# A helical minibinder against acylphosphatase-1

This site on acylphosphatase-1 posed a problem of mixed chemistry. Aliphatic side chains lay among charged residues and exposed loop backbone, so a binder had to cover nonpolar surface while accommodating polar groups normally satisfied by water. All complexes here were modeled, and the outcomes were predicted from them rather than measured.

Target sequence: MAEGNTLISVDYEIFGKVQGVFFRKHTQAEGKKLGLVGWVQNTDRGTVQGQLQGPISKVRHMQEWLETRGSPKSHIDKANFNNEKVILKLDYSDFQIVK

Starting binder, 86 residues: ENYKDEENLTPEEILEVFSLAVEILTRQIRGGQVNRREIRQVAAVVEAEFRVFARRLRAMGEYGVLRRLRERQRGLQRLVAAVLAQ

The binder approached with its N-terminal loop and first two helices. Each variant was made from the running best and compared with it, and replacements were carried forward only where stated.

## The helices and the target's terminal loops

With E49→R in helix 2, predicted affinity fell. The glutamate had hydrogen-bonded to the backbone of target N5 and T6 and to the T6 side chain. Arginine bonded to the backbone of target E3 and G4 instead and left T6. A long hydrogen-bond donor was probably a poor substitute for a compact acceptor.

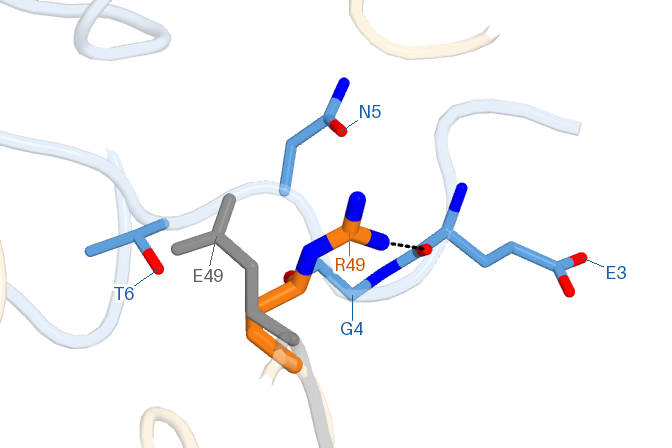
Binder E49→R, with the old side chain in gray, the new one in orange and target E3, G4, N5 and T6 in blue. Each close-up shows one of several predicted models, with close polar atoms joined by dashes; only those that persist from model to model count as bonds in the text.

The helix 1 pair L25→V and R27→T underperformed badly in silico. Valine rested against target V86, which leucine had only grazed, but threonine lost the salt bridge to target E84, and binder V42 came away from target L88. The lost charge pair was a plausible cause, though neither replacement was tested alone.

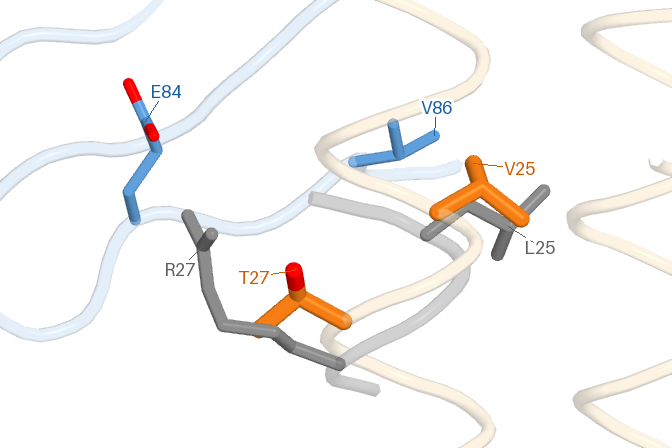
Binder L25→V and R27→T beside target E84 and V86.

Combining E1→P at the N-terminus with V52→F in helix 2 left predicted affinity about level. Proline brushed target L34, where glutamate had made no lasting contact. Phenylalanine exchanged valine's packing against target E3 for a glancing touch on G4, suggesting that both positions were peripheral.

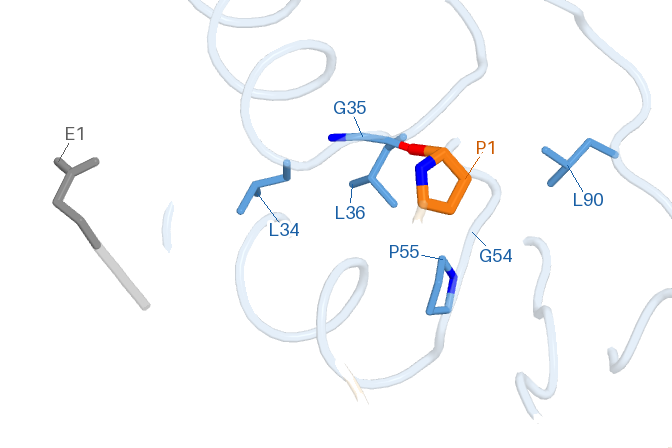
Binder E1→P near target L34, G35 and L36, with the old binder laid onto the new pose.

Q28→F, in helix 1, was computed to be strongly unfavorable. Glutamine had lain against target K85 and V86 and hydrogen-bonded to the V86 backbone, a bond that a phenyl ring cannot supply. The variant could not be placed reliably, so its own contacts were unknown.

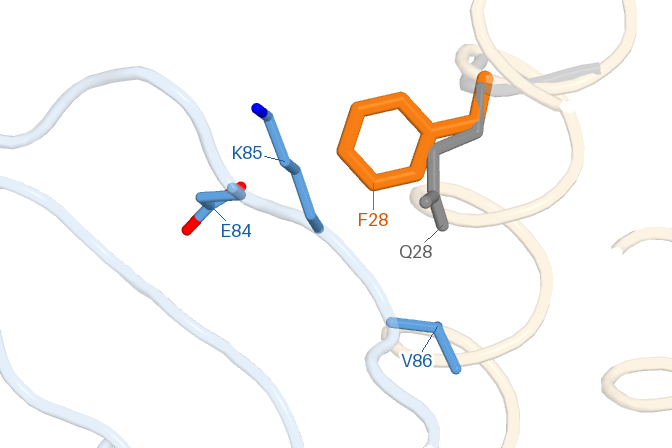
Binder Q28→F laid onto the earlier design's pose, beside target E84, K85 and V86.

E1→D together with R68→Q in helix 3 made little difference to predicted affinity. Neither position engaged the target consistently, before or after. Binder E49 lost its bond to the backbone of target T6, apparently a tolerable loss.

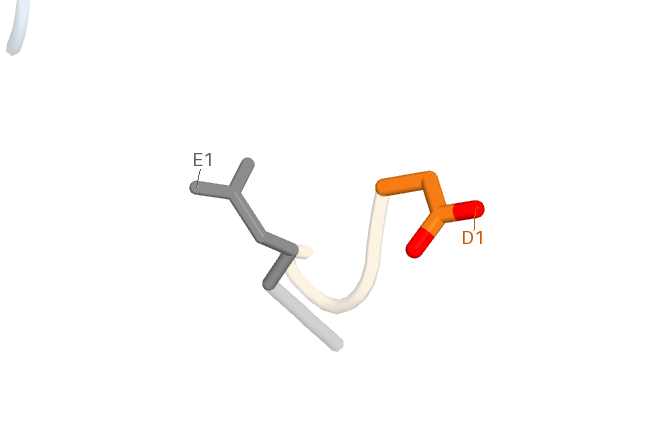
Binder E1→D, with the old binder laid onto the new pose and no target residue near enough to draw.

Predicted affinity fell steeply with I24→H and R27→N in helix 1. Isoleucine had nestled among target I8, E84, K85 and V86, beside the arginine's salt bridge to E84. No dependable pose emerged, but the variant removed both an aliphatic side chain and a positive charge, and either loss might have been costly.

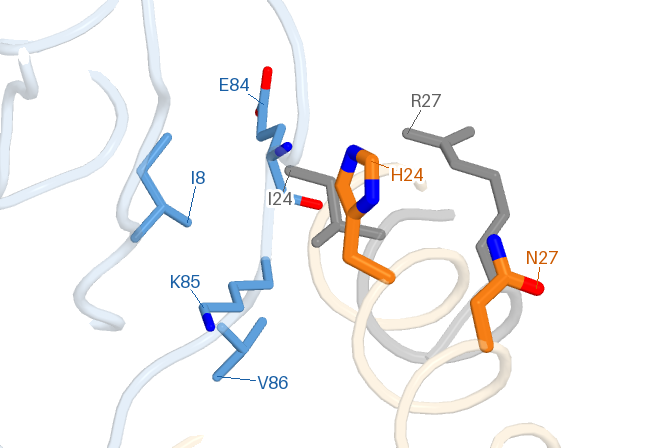
Binder I24→H and R27→N with target I8, E84, K85 and V86.

V42→L in helix 2 raised predicted affinity, and this variant became the running best. Valine had contacted target V86 and L88; leucine kept both and also reached I87. Its extra carbon probably let it cover this hydrophobic stretch more completely.

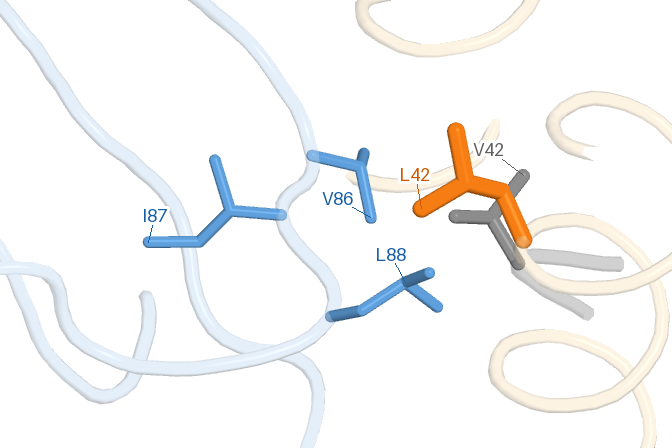
Binder V42→L with target V86, I87 and L88.

The helix 2 pair L42→R and A48→E was computed to be highly unfavorable, and its placement was uncertain. Leucine had covered target V86, I87 and L88, whereas alanine had only skimmed target A2, E3 and G4. A charge facing the hydrophobic stretch seemed the likelier problem, although the glutamate could have contributed.

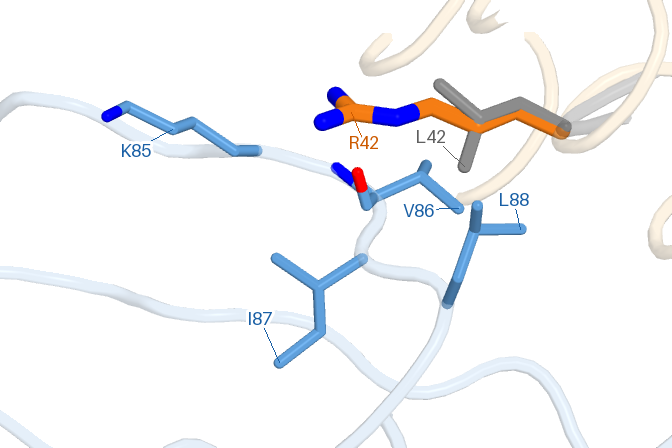
Binder L42→R laid onto the earlier design's pose, near target K85, V86, I87 and L88.

## The binder's N-terminal loop and the adjoining helical face

L9→F, in the binder's N-terminal loop, outperformed the running best in silico and was carried forward. Leucine had made no persistent contact, and phenylalanine merely grazed target S57. Elsewhere, hydrogen bonds appeared from binder Y3 to target E30 and between the binder K4 backbone and target K58, while binder V17 left target I56. The benefit may have been indirect, through a resettling of the loop.

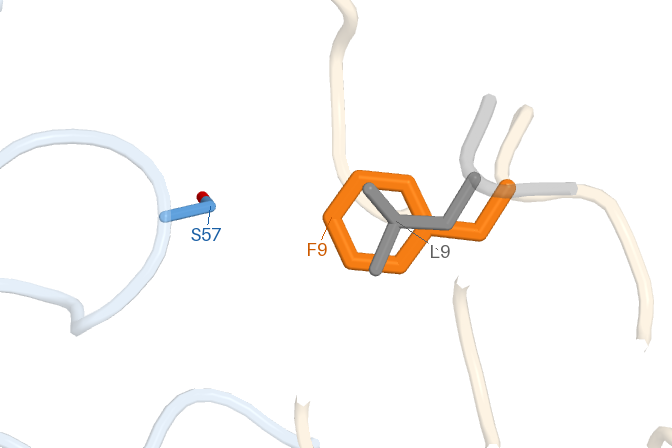
Binder L9→F beside target S57.

When Y3→F in that loop was paired with L25→R in helix 1, predicted affinity fell sharply. Tyrosine had bonded to target E30 and leaned on K33, L34 and H61; leucine had lightly touched target V86. Without a trustworthy model of the variant, the missing hydroxyl and the added charge both remained possible explanations.

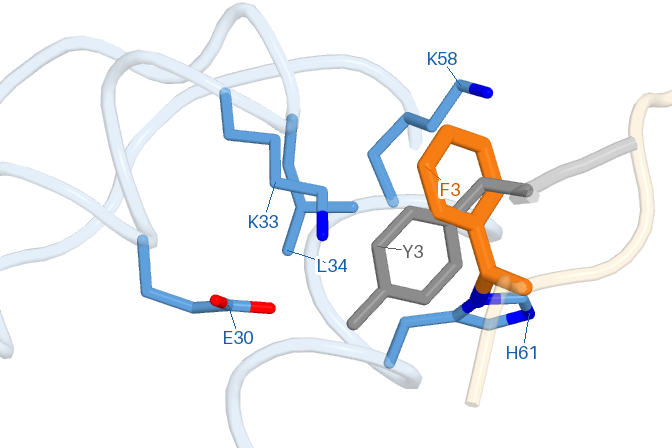
Binder Y3→F with target E30, K33, L34, K58 and H61.

V46→Y in helix 2 underperformed by a wide margin in silico. Tyrosine pressed against target T6 and V86, where valine had scarcely reached T6. However, binder Y3 lost its bond to target E30, binder L42 left target I87, and binder V52 left target G4. The large ring probably gained local contact by displacing the rest of the interface.

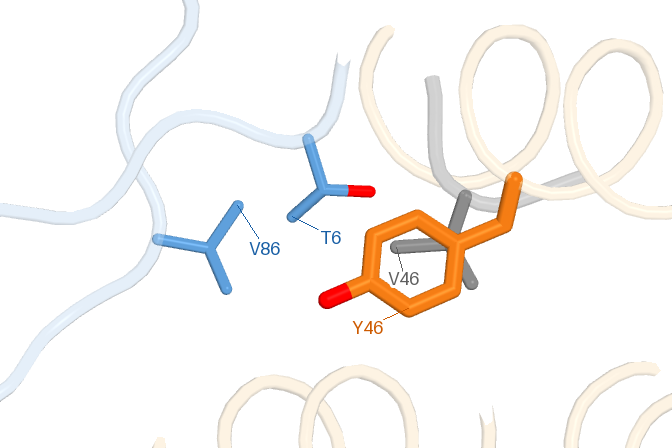
Binder V46→Y with target T6 and V86.

Y3→D lowered predicted affinity. Aspartate kept none of the tyrosine's contacts with target E30, K33, L34 and H61, and the bond between the binder K4 backbone and target K58 also disappeared. A short carboxylate presumably lacked both the ring's packing surface and a donor for E30.

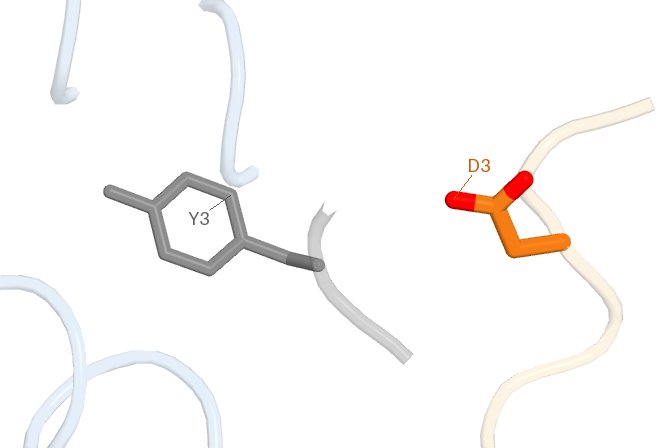
Binder Y3→D, with the old binder laid onto the new pose and no target residue within drawing range.

## The helical face, from target L88 to I56

Q41→E in helix 2 was computed to be roughly neutral. Both side chains lay against target L88, suggesting that their shared shape mattered more here than charge.

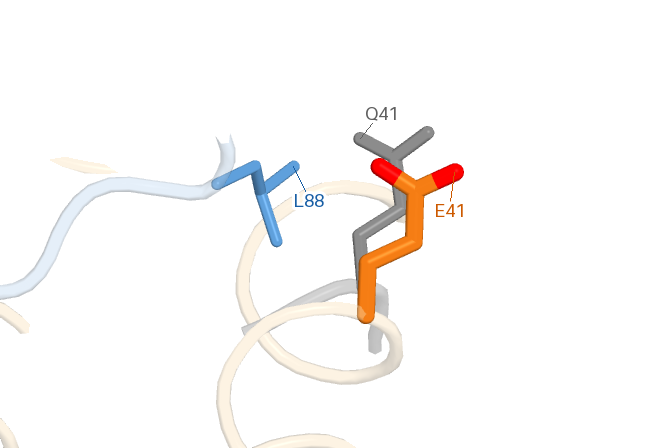
Binder Q41→E beside target L88.

Q28→F, now made in the binder carrying F9 and L42, sent predicted affinity far down. The ring retained contact with target K85 but lost both the packing and the backbone hydrogen bond at V86. The binder K4 backbone also lost its bond to target K58. This supported the inference that the glutamine's amide helped secure the target loop.

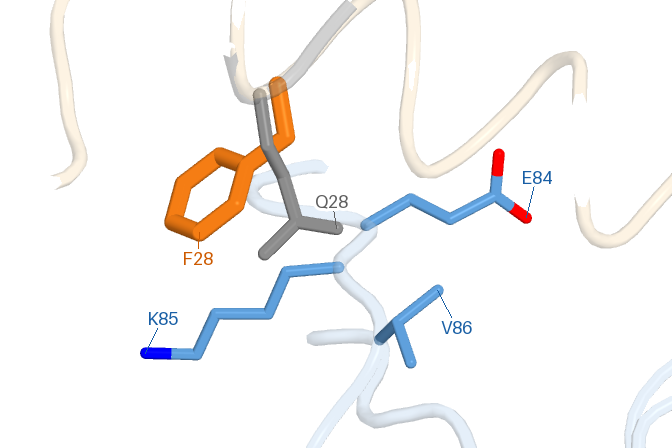
Binder Q28→F with target E84, K85 and V86.

With E1→S at the N-terminus and L20→Q in helix 1, predicted affinity rose, and both replacements entered the running best. Serine just reached target K33, where glutamate had held no stable contact. Glutamine preserved leucine's packing against target I56 and added a hydrogen bond to R60. That bond was an attractive explanation, but its contribution was not separated from the serine's.

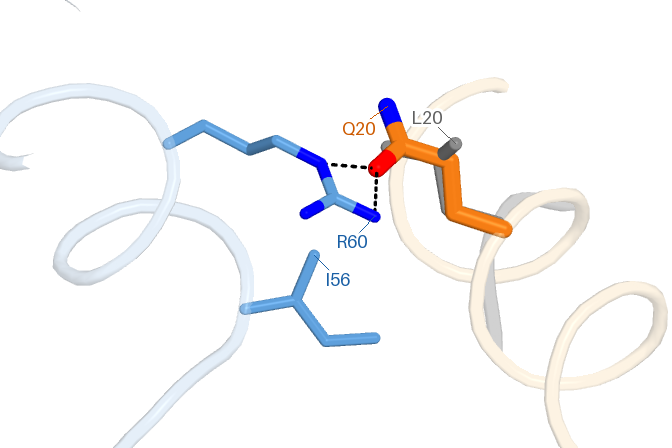
Binder L20→Q with target I56 and R60.

Repeating Q41→E on this background left predicted affinity essentially unchanged. Contact with target L88 again persisted, consistent with a position that tolerated either an amide or an acid.

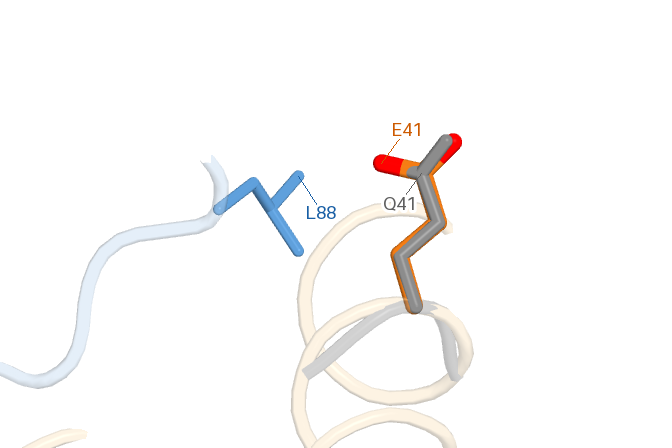
Binder Q41→E next to target L88.

L42→W in helix 2 was computed to be very unfavorable. Tryptophan still met target V86 and L88 but lost leucine's contact with I87. Since leucine had also surpassed valine, the position seemed to have an optimal size, which the rigid indole exceeded.

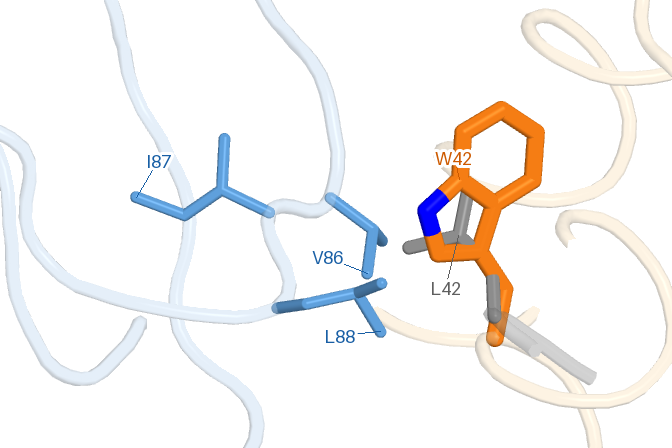
Binder L42→W with target V86, I87 and L88.

A21→M in helix 1, combined with A48→Q in helix 2, greatly underperformed in silico. Methionine kept alanine's contact with target T6 and added I56, while position 48 stayed disengaged. Binder D5 even gained a salt bridge to target K58, and binder E49 a bond to the target G4 backbone. These contacts did not explain the decline.

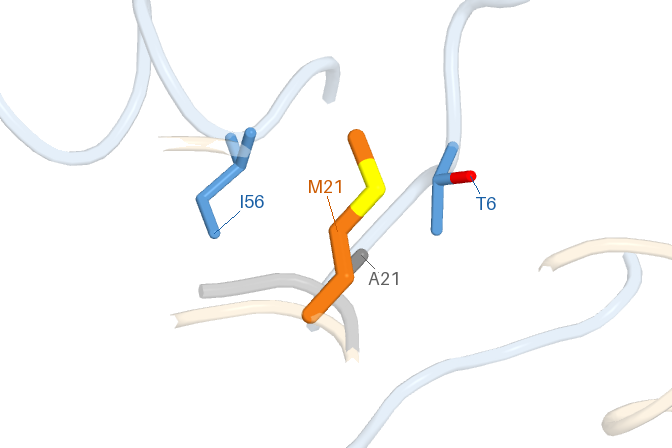
Binder A21→M with target T6 and I56.

## The interface as a whole

The best design carried E1→S, L9→F, L20→Q and V42→L. Its predicted affinity was far above that of the start, and its interface was modeled with confidence.

Final binder: SNYKDEENFTPEEILEVFSQAVEILTRQIRGGQVNRREIRQLAAVVEAEFRVFARRLRAMGEYGVLRRLRERQRGLQRLVAAVLAQ

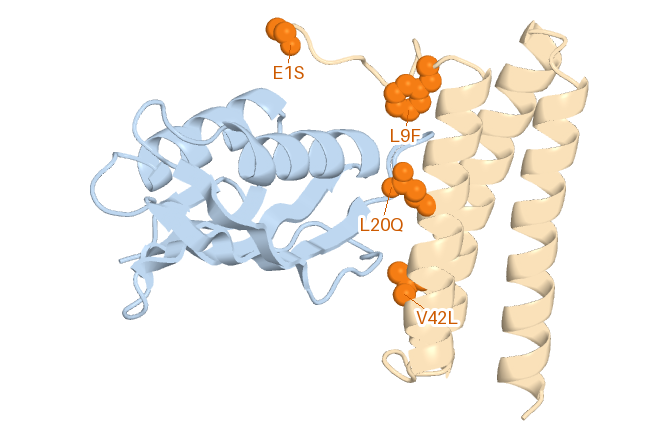
The final complex, with the target in pale blue, the binder in pale orange and side chains that differ from the start as orange spheres.

The predictions favored medium-sized aliphatic side chains on the target's hydrophobic surface: binder I24 against target I8 and V86, and binder L42 across target V86, I87 and L88. Around these they favored matched polar groups, with binder R27 pairing with target E84, the Q28 amide bonding to the target V86 backbone, and the E49 carboxylate engaging target N5 and T6. Binder Y3 offered a ring to target K33, L34 and H61 and a hydroxyl to E30, perhaps helped by binder F9. Binder Q20 appeared to suit the boundary between target I56 and R60, though the evidence for positions 20, 24 and 27 came only from paired replacements.

Binder positions 1, 41, 52 and 68 tolerated the replacements tried. The predictions argued against large aromatics at binder positions 28, 42 and 46, charge reversal at 49, and a short acid at 3. Overall, they favored side chains that fitted the available space and preserved the surrounding hydrogen bonds, since added contact alone was no assurance of higher predicted affinity.